Scientist: A binder at this site has to cover exposed hydrophobic side chains while accommodating the charged and polar groups among them. The target is a putative two-component response regulator from Imperialibacter, possibly a single domain of it.

The target sequence is: MKRVVIIDDDEIFQFLCSKALENIGLTKEIKKFTNSQKGLDYLTKQLTEESYPTMLMVDINMPLLDGWEIIEGIEKAGSSFIKNCKVFILSSSVDVKDKEKALSYKSVTGFIIKPLSESNLRTIAKEHFGLG

The starting minibinder, 93 residues long, is: HPMTKAERRRMLQRDLRLYKIAKVRYKATLQRLYRMHGEATAKYKKAKAEASAEAKDYKELVDLLIAAEEMTMADIKTVKESIVETKRLLAEL

Predicted starting complex, target first:
Amino acid sequence: MKRVVIIDDDEIFQFLCSKALENIGLTKEIKKFTNSQKGLDYLTKQLTEESYPTMLMVDINMPLLDGWEIIEGIEKAGSSFIKNCKVFILSSSVDVKDKEKALSYKSVTGFIIKPLSESNLRTIAKEHFGLG
Amino acid sequence: HPMTKAERRRMLQRDLRLYKIAKVRYKATLQRLYRMHGEATAKYKKAKAEASAEAKDYKELVDLLIAAEEMTMADIKTVKESIVETKRLLAEL
Repeated sequence: MKRVVIIDDDEIFQFLCSKALENIGLTKEIKKFTNSQKGLDYLTKQLTEESYPTMLMVDINMPLLDGWEIIEGIEKAGSSFIKNCKVFILSSSVDVKDKEKALSYKSVTGFIIKPLSESNLRTIAKEHFGLG
Repeated sequence: HPMTKAERRRMLQRDLRLYKIAKVRYKATLQRLYRMHGEATAKYKKAKAEASAEAKDYKELVDLLIAAEEMTMADIKTVKESIVETKRLLAEL
């Protein structure tokens, strides 16, 4: 979770998640996109292995592109570096169909119901990144 | 370039405002989750009584709602603590 990208139009979530990541001290860089198209553009430009995020969090419901369109766009772009990125779909609502859909994407690591606590981020760090 | 006292005060005041907004929203979220939890429980009980294949799906939904409630309660606690700490830091400037 050294380089984190967050695509979510909710500025309050962006603030809280960034503070939680800063508090656990395992993240070097956080890039925040409240505009879903700018987030997708960033992820599909010519990134290097060292600049590609190691963790991506994408909200489902956004005004320009929704989270599904973001994931599909990333998969269509075909960057080989995505296989080294842990991808999480974020939801503010609880829907079993949304969870099943999120996990049906090959590039998606997990599904998270917002809000996201510091404790949940520490669990993700341990389980998916081997960090204590 | 270290942050000036004035810059730090402005940042802490902004953070305090955002934490207060977050607390209100988390409390509203928790109430919505309680309502959804009750609805999902009723659907689970009906599907289970009818031996419907959907019972497994509704049980999973109930479990997700319980987890979401617990996380939201923990986040409310954390935000309350952050408000207190931010006020303390502002008082020390």

How do they fit together?

Colleague: Every structure and outcome here is computed, and none comes from measurement. The binder's first helix lies across the target's I12, F15 and L16, with salt bridges to target D10 and K19. Its second helix covers the target's V94, V96, K99 and I113 and continues past P115, S117 and N120.

Scientist: What does M71E, in the binder's second helix, do?

Colleague: It is predicted to strengthen binding greatly, and this mutant becomes the running best. Methionine rests against target N120. Glutamate keeps that contact and adds hydrogen bonds to target S117, including its backbone. The likely benefit is that a carboxylate can satisfy polar groups on this loop far better than a thioether can.

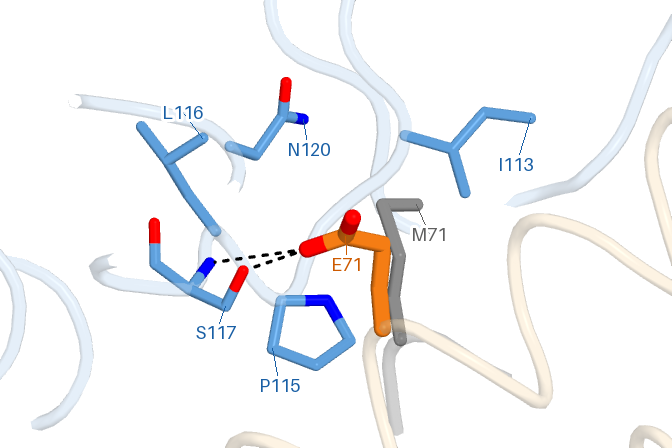
M71E near target S117 and N120, with the old side chain gray, the new one orange and target residues blue. The close-ups each come from a single predicted structure, whose polar contacts are dashed; the text follows the consensus of the predictions, so the two can differ.

Scientist: How about A22I in the first helix?

Colleague: Predicted affinity is far lower. Alanine sits against target L16, and with isoleucine the binder has no reliable placement. That leaves no new contacts to inspect, but the space may be too tight for a larger, branched side chain.

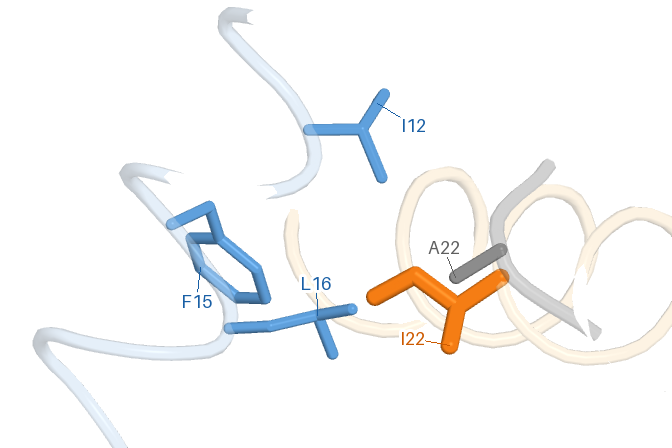
A22I beside target I12, F15 and L16.

Scientist: And Y19V, a turn earlier?

Colleague: That change is predicted to be very damaging. The tyrosine lies against target F15 and L16, while the valine mutant yields no dependable complex. Valine is probably too short to replace the ring's broad contact.

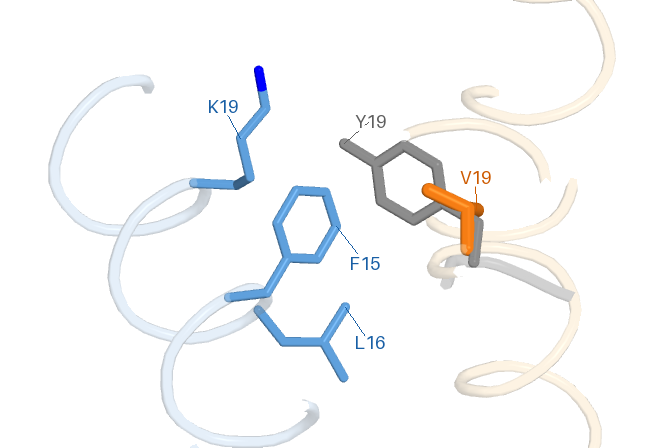
Y19V with target F15, L16 and K19.

Scientist: What happens with E60N in the second helix?

Colleague: It comes out far behind in the prediction. Glutamate touches target V96 and forms a salt bridge with K99, despite the like charge of target E100 nearby. Asparagine holds no lasting contact, and binder E71 and T72 lose contacts farther along. The salt bridge may help position the whole helix.

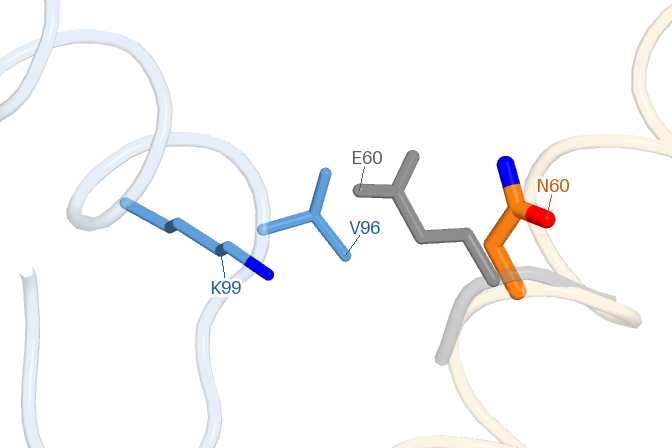
E60N facing target V96 and K99.

Scientist: How does L65F fare on the same helix?

Colleague: It underperforms badly in silico. Both leucine and phenylalanine contact target V94, but in the mutant, binder E60 loses its hold on target V96 and K99. I infer that making room for the ring displaces that stretch of helix.

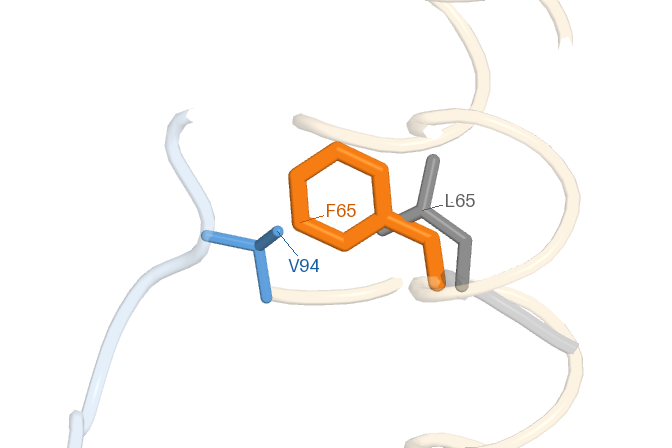
L65F next to target V94.

Scientist: What about D15Y in the first helix?

Colleague: It is predicted to weaken binding sharply. The binder's aspartate leans on target F15 and pairs with target K19. Tyrosine gives no trustworthy bound arrangement, so either the missing charge or the added bulk could be responsible.

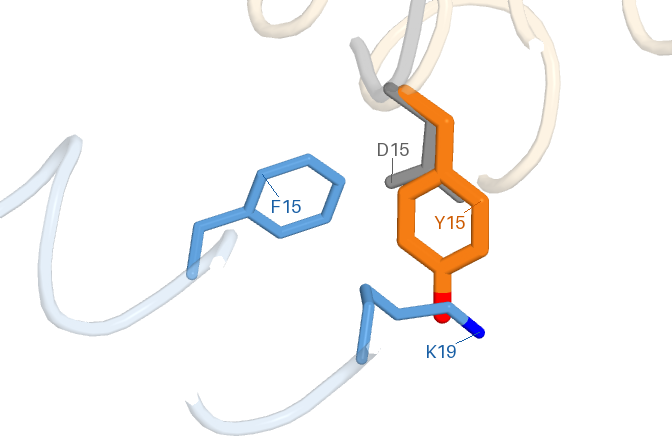
Binder change D15Y with target F15 and K19.

Scientist: And L64F, in the middle of the second helix?

Colleague: Predicted affinity is much lower. Leucine nestles among target V94, V96, K99 and I113, whereas the phenylalanine mutant cannot be placed with confidence. A rigid, flat ring may not fit a hollow bounded on several sides.

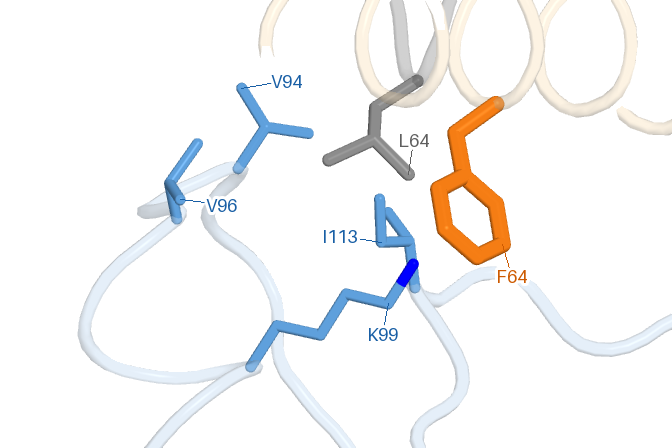
L64F among target V94, V96, K99 and I113.

Scientist: What does V79L do, farther along that helix?

Colleague: It comes out behind in the prediction. Valine only grazes target L16. Leucine makes fuller contact, but binder E71 loses its hydrogen bond to the backbone of target S117. The extra packing seems not to repay that loss.

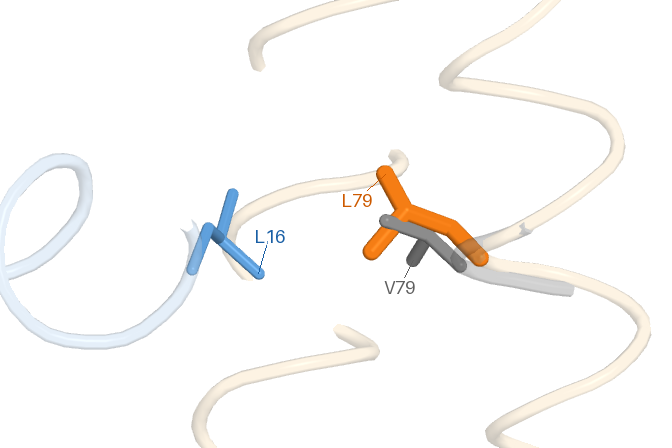
V79L alongside target L16.

Scientist: How about A74R, also in the second helix?

Colleague: The change is predicted to be highly damaging. Alanine just brushes target S117, and arginine finds no stable partner. Meanwhile binder E60 loses its salt bridge to target K99, and binder L64 leaves target V96. The local contacts don't explain these distant losses.

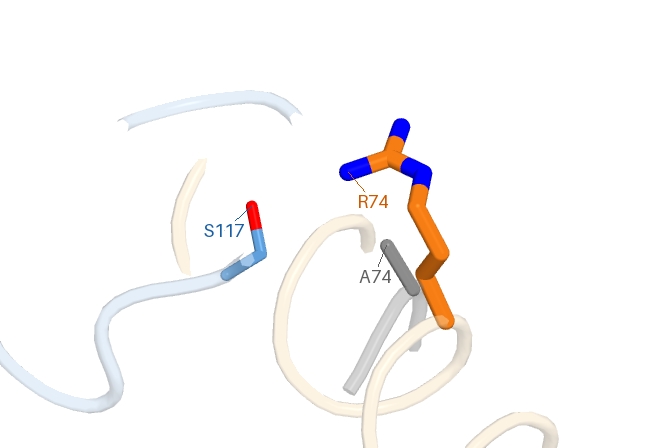
A74R near target S117.

Scientist: What comes of L18V in the first helix?

Colleague: It underperforms the running best by a wide margin in silico. Valine touches target I12 and F15 as leucine does, yet binder I21 loses target I12, and binder E71 loses its bond to the target's S117 backbone. Perhaps the shorter side chain, which is also less favorable in helices, alters how the binder sits.

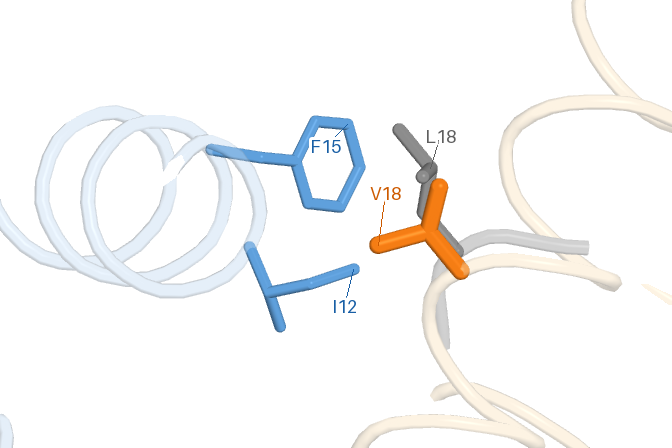
L18V against target I12 and F15.

Scientist: And L65Y in the second helix?

Colleague: It is predicted to weaken binding substantially. Tyrosine preserves leucine's contact with target V94, but binder E60 parts from target V96 and K99. Phenylalanine shows the same pattern, which suggests the ring matters more than the hydroxyl.

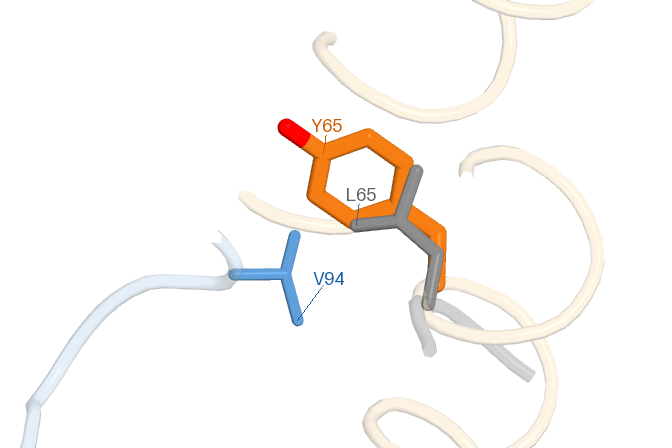
L65Y beside target V94.

Scientist: How does T72M do, on that same helix?

Colleague: Predicted affinity is far lower. Threonine and methionine both meet target P115, but binder L64 loses target V96 and I113, and the bond from binder E71 to the target's S117 backbone disappears. The longer side chain may wedge the helix away from the surface.

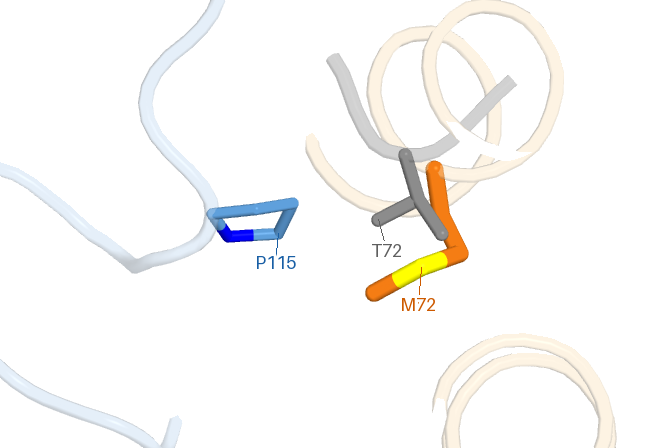
T72M next to target P115.

Scientist: What about R25K in the first helix?

Colleague: It outperforms the running best in silico and is carried forward with M71E. Lysine, like arginine, forms a salt bridge with target D10 and lies against target I12. Both offer a positive tip on an aliphatic stem, so the contacts don't explain the preference.

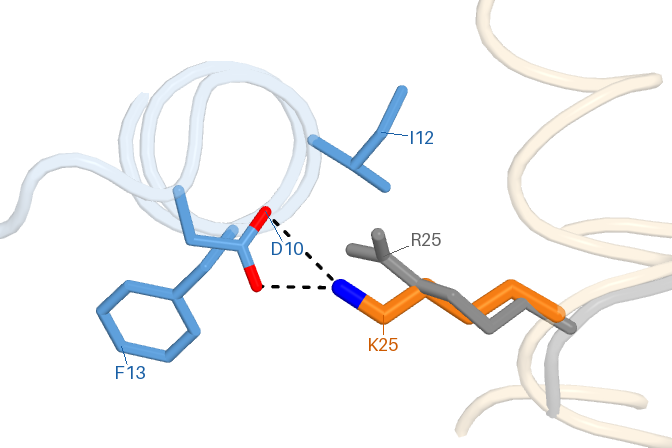
R25K with target D10, I12 and F13.

Scientist: What is the effect of L65K in the second helix?

Colleague: This mutant comes out far behind in the prediction. Leucine's packing against target V94 gives way to a hydrogen bond from lysine to that residue's backbone. Binder L61 also loses target V96, and binder L64 loses target K99. Taken with the aromatic mutants, this suggests the position needs both leucine's nonpolar character and its moderate size.

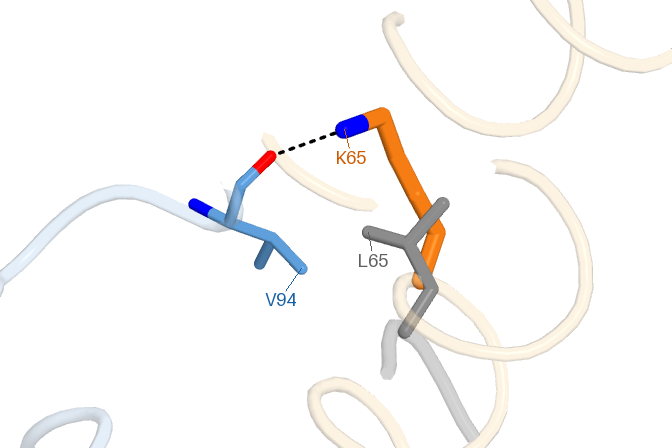
L65K facing target V94.

Scientist: And L61I, a turn away?

Colleague: It is predicted to weaken binding. Leucine spans target V94 and V96, while isoleucine reaches only V96, and binder L64 loses target V96 and K99. The two residues are isomers, so branching closer to the backbone is the probable cause.

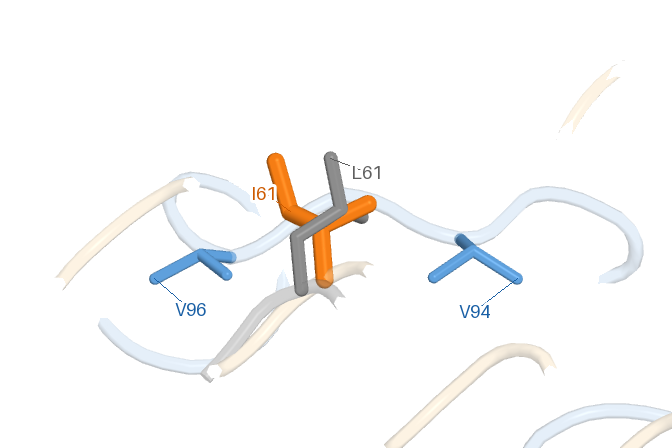
L61I near target V94 and V96.

Scientist: How does M36E fare in the first helix?

Colleague: It is predicted to be tolerated, with about the same affinity, and the running best keeps methionine. That side chain only skims target V94, and glutamate makes no persistent contact. Binder L64 loses target K99 without evident cost. Position 36 appears peripheral.

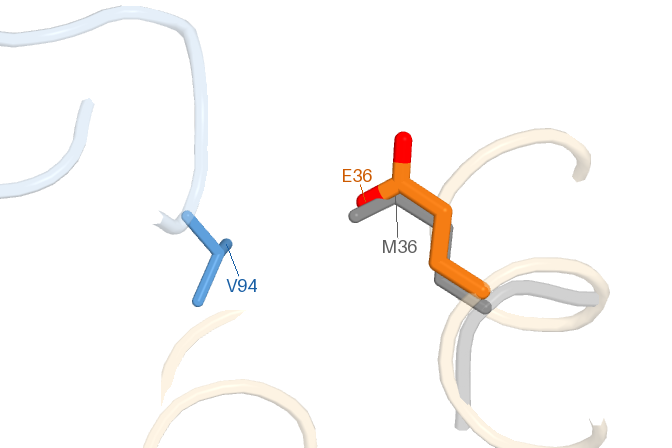
M36E and target V94.

Scientist: What does D75V do in the second helix?

Colleague: Predicted affinity is higher, so the change joins M71E and R25K in the running best. Aspartate and valine both rest against target P115 and S117. With the partners unchanged, my inference is that valine better suits the nonpolar proline ring and avoids the cost of partly burying a charge.

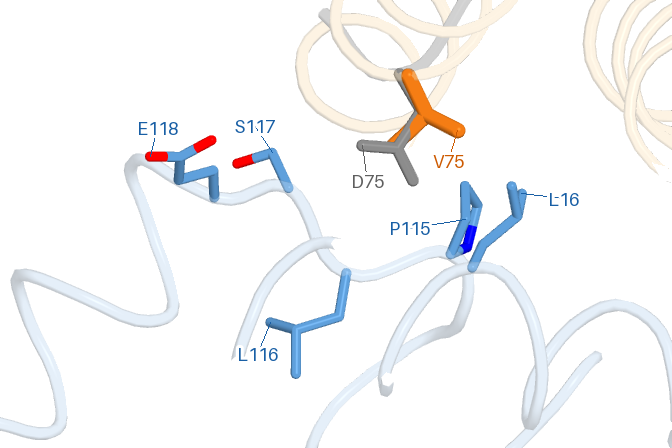
D75V with target L16, P115, L116, S117 and E118.

Scientist: And L18F in the first helix?

Colleague: It comes out about level in the prediction and is not kept. In this running best, leucine contacts target F15, while phenylalanine also reaches target E11 and I12. However, binder R14 now lies near target K19, and repulsion between them may offset the wider packing.

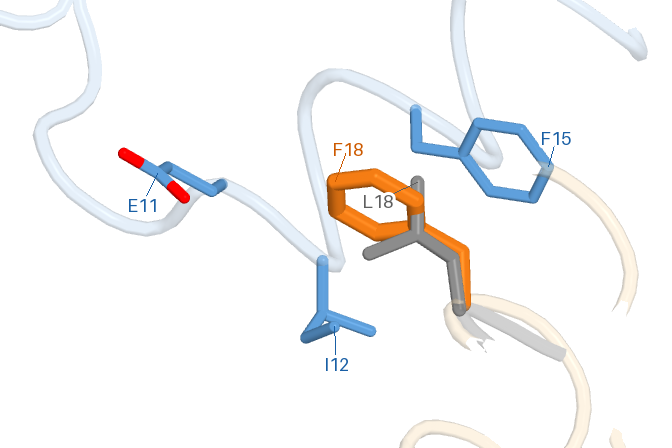
L18F beside target E11, I12 and F15.

Scientist: Which design is best overall?

Colleague: The one carrying M71E, R25K and D75V. Its predicted affinity is far higher than the starting design's, and its interface is modelled with confidence.

Its sequence is: HPMTKAERRRMLQRDLRLYKIAKVKYKATLQRLYRMHGEATAKYKKAKAEASAEAKDYKELVDLLIAAEEETMAVIKTVKESIVETKRLLAEL

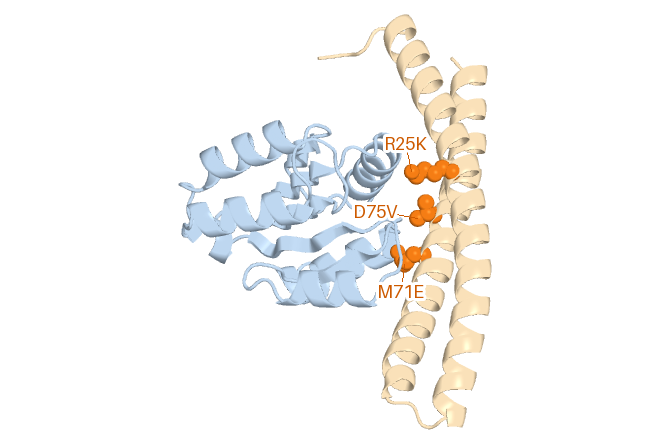
The whole final complex, with the target pale blue, the binder pale orange and the side chains of M71E, R25K and D75V as orange spheres.

Scientist: So what does this target want from a binder?

Colleague: The predictions favor closely fitted hydrophobic packing, with charges where they have partners. On the binder's first helix, that means leucine or phenylalanine at 18, tyrosine at 19 and a small alanine at 22, covering target I12, F15 and L16. Binder I21 and Y26 also pack there, though no mutant tests them. On either side, binder D15 pairs with target K19, and lysine at 25 is preferred to arginine against target D10.

On the second helix, they favor leucines at 61, 64 and 65 over the patch around target V94 and V96, with glutamate at 60 reaching target K99. At the loop bearing target P115 and S117, they favor a hydrogen-bonding glutamate at 71, a compact threonine at 72 and a nonpolar valine at 75.

They argue against extra bulk at binder positions 22, 72, 74 and 79, aromatic rings at 64 or 65, lysine at 65, isoleucine at 61, valine at 18 or 19, and giving up the acidic residues at 15 and 60. A side chain that keeps or even gains a contact can still lower predicted affinity, often alongside losses elsewhere, so each change needs judging across the whole interface.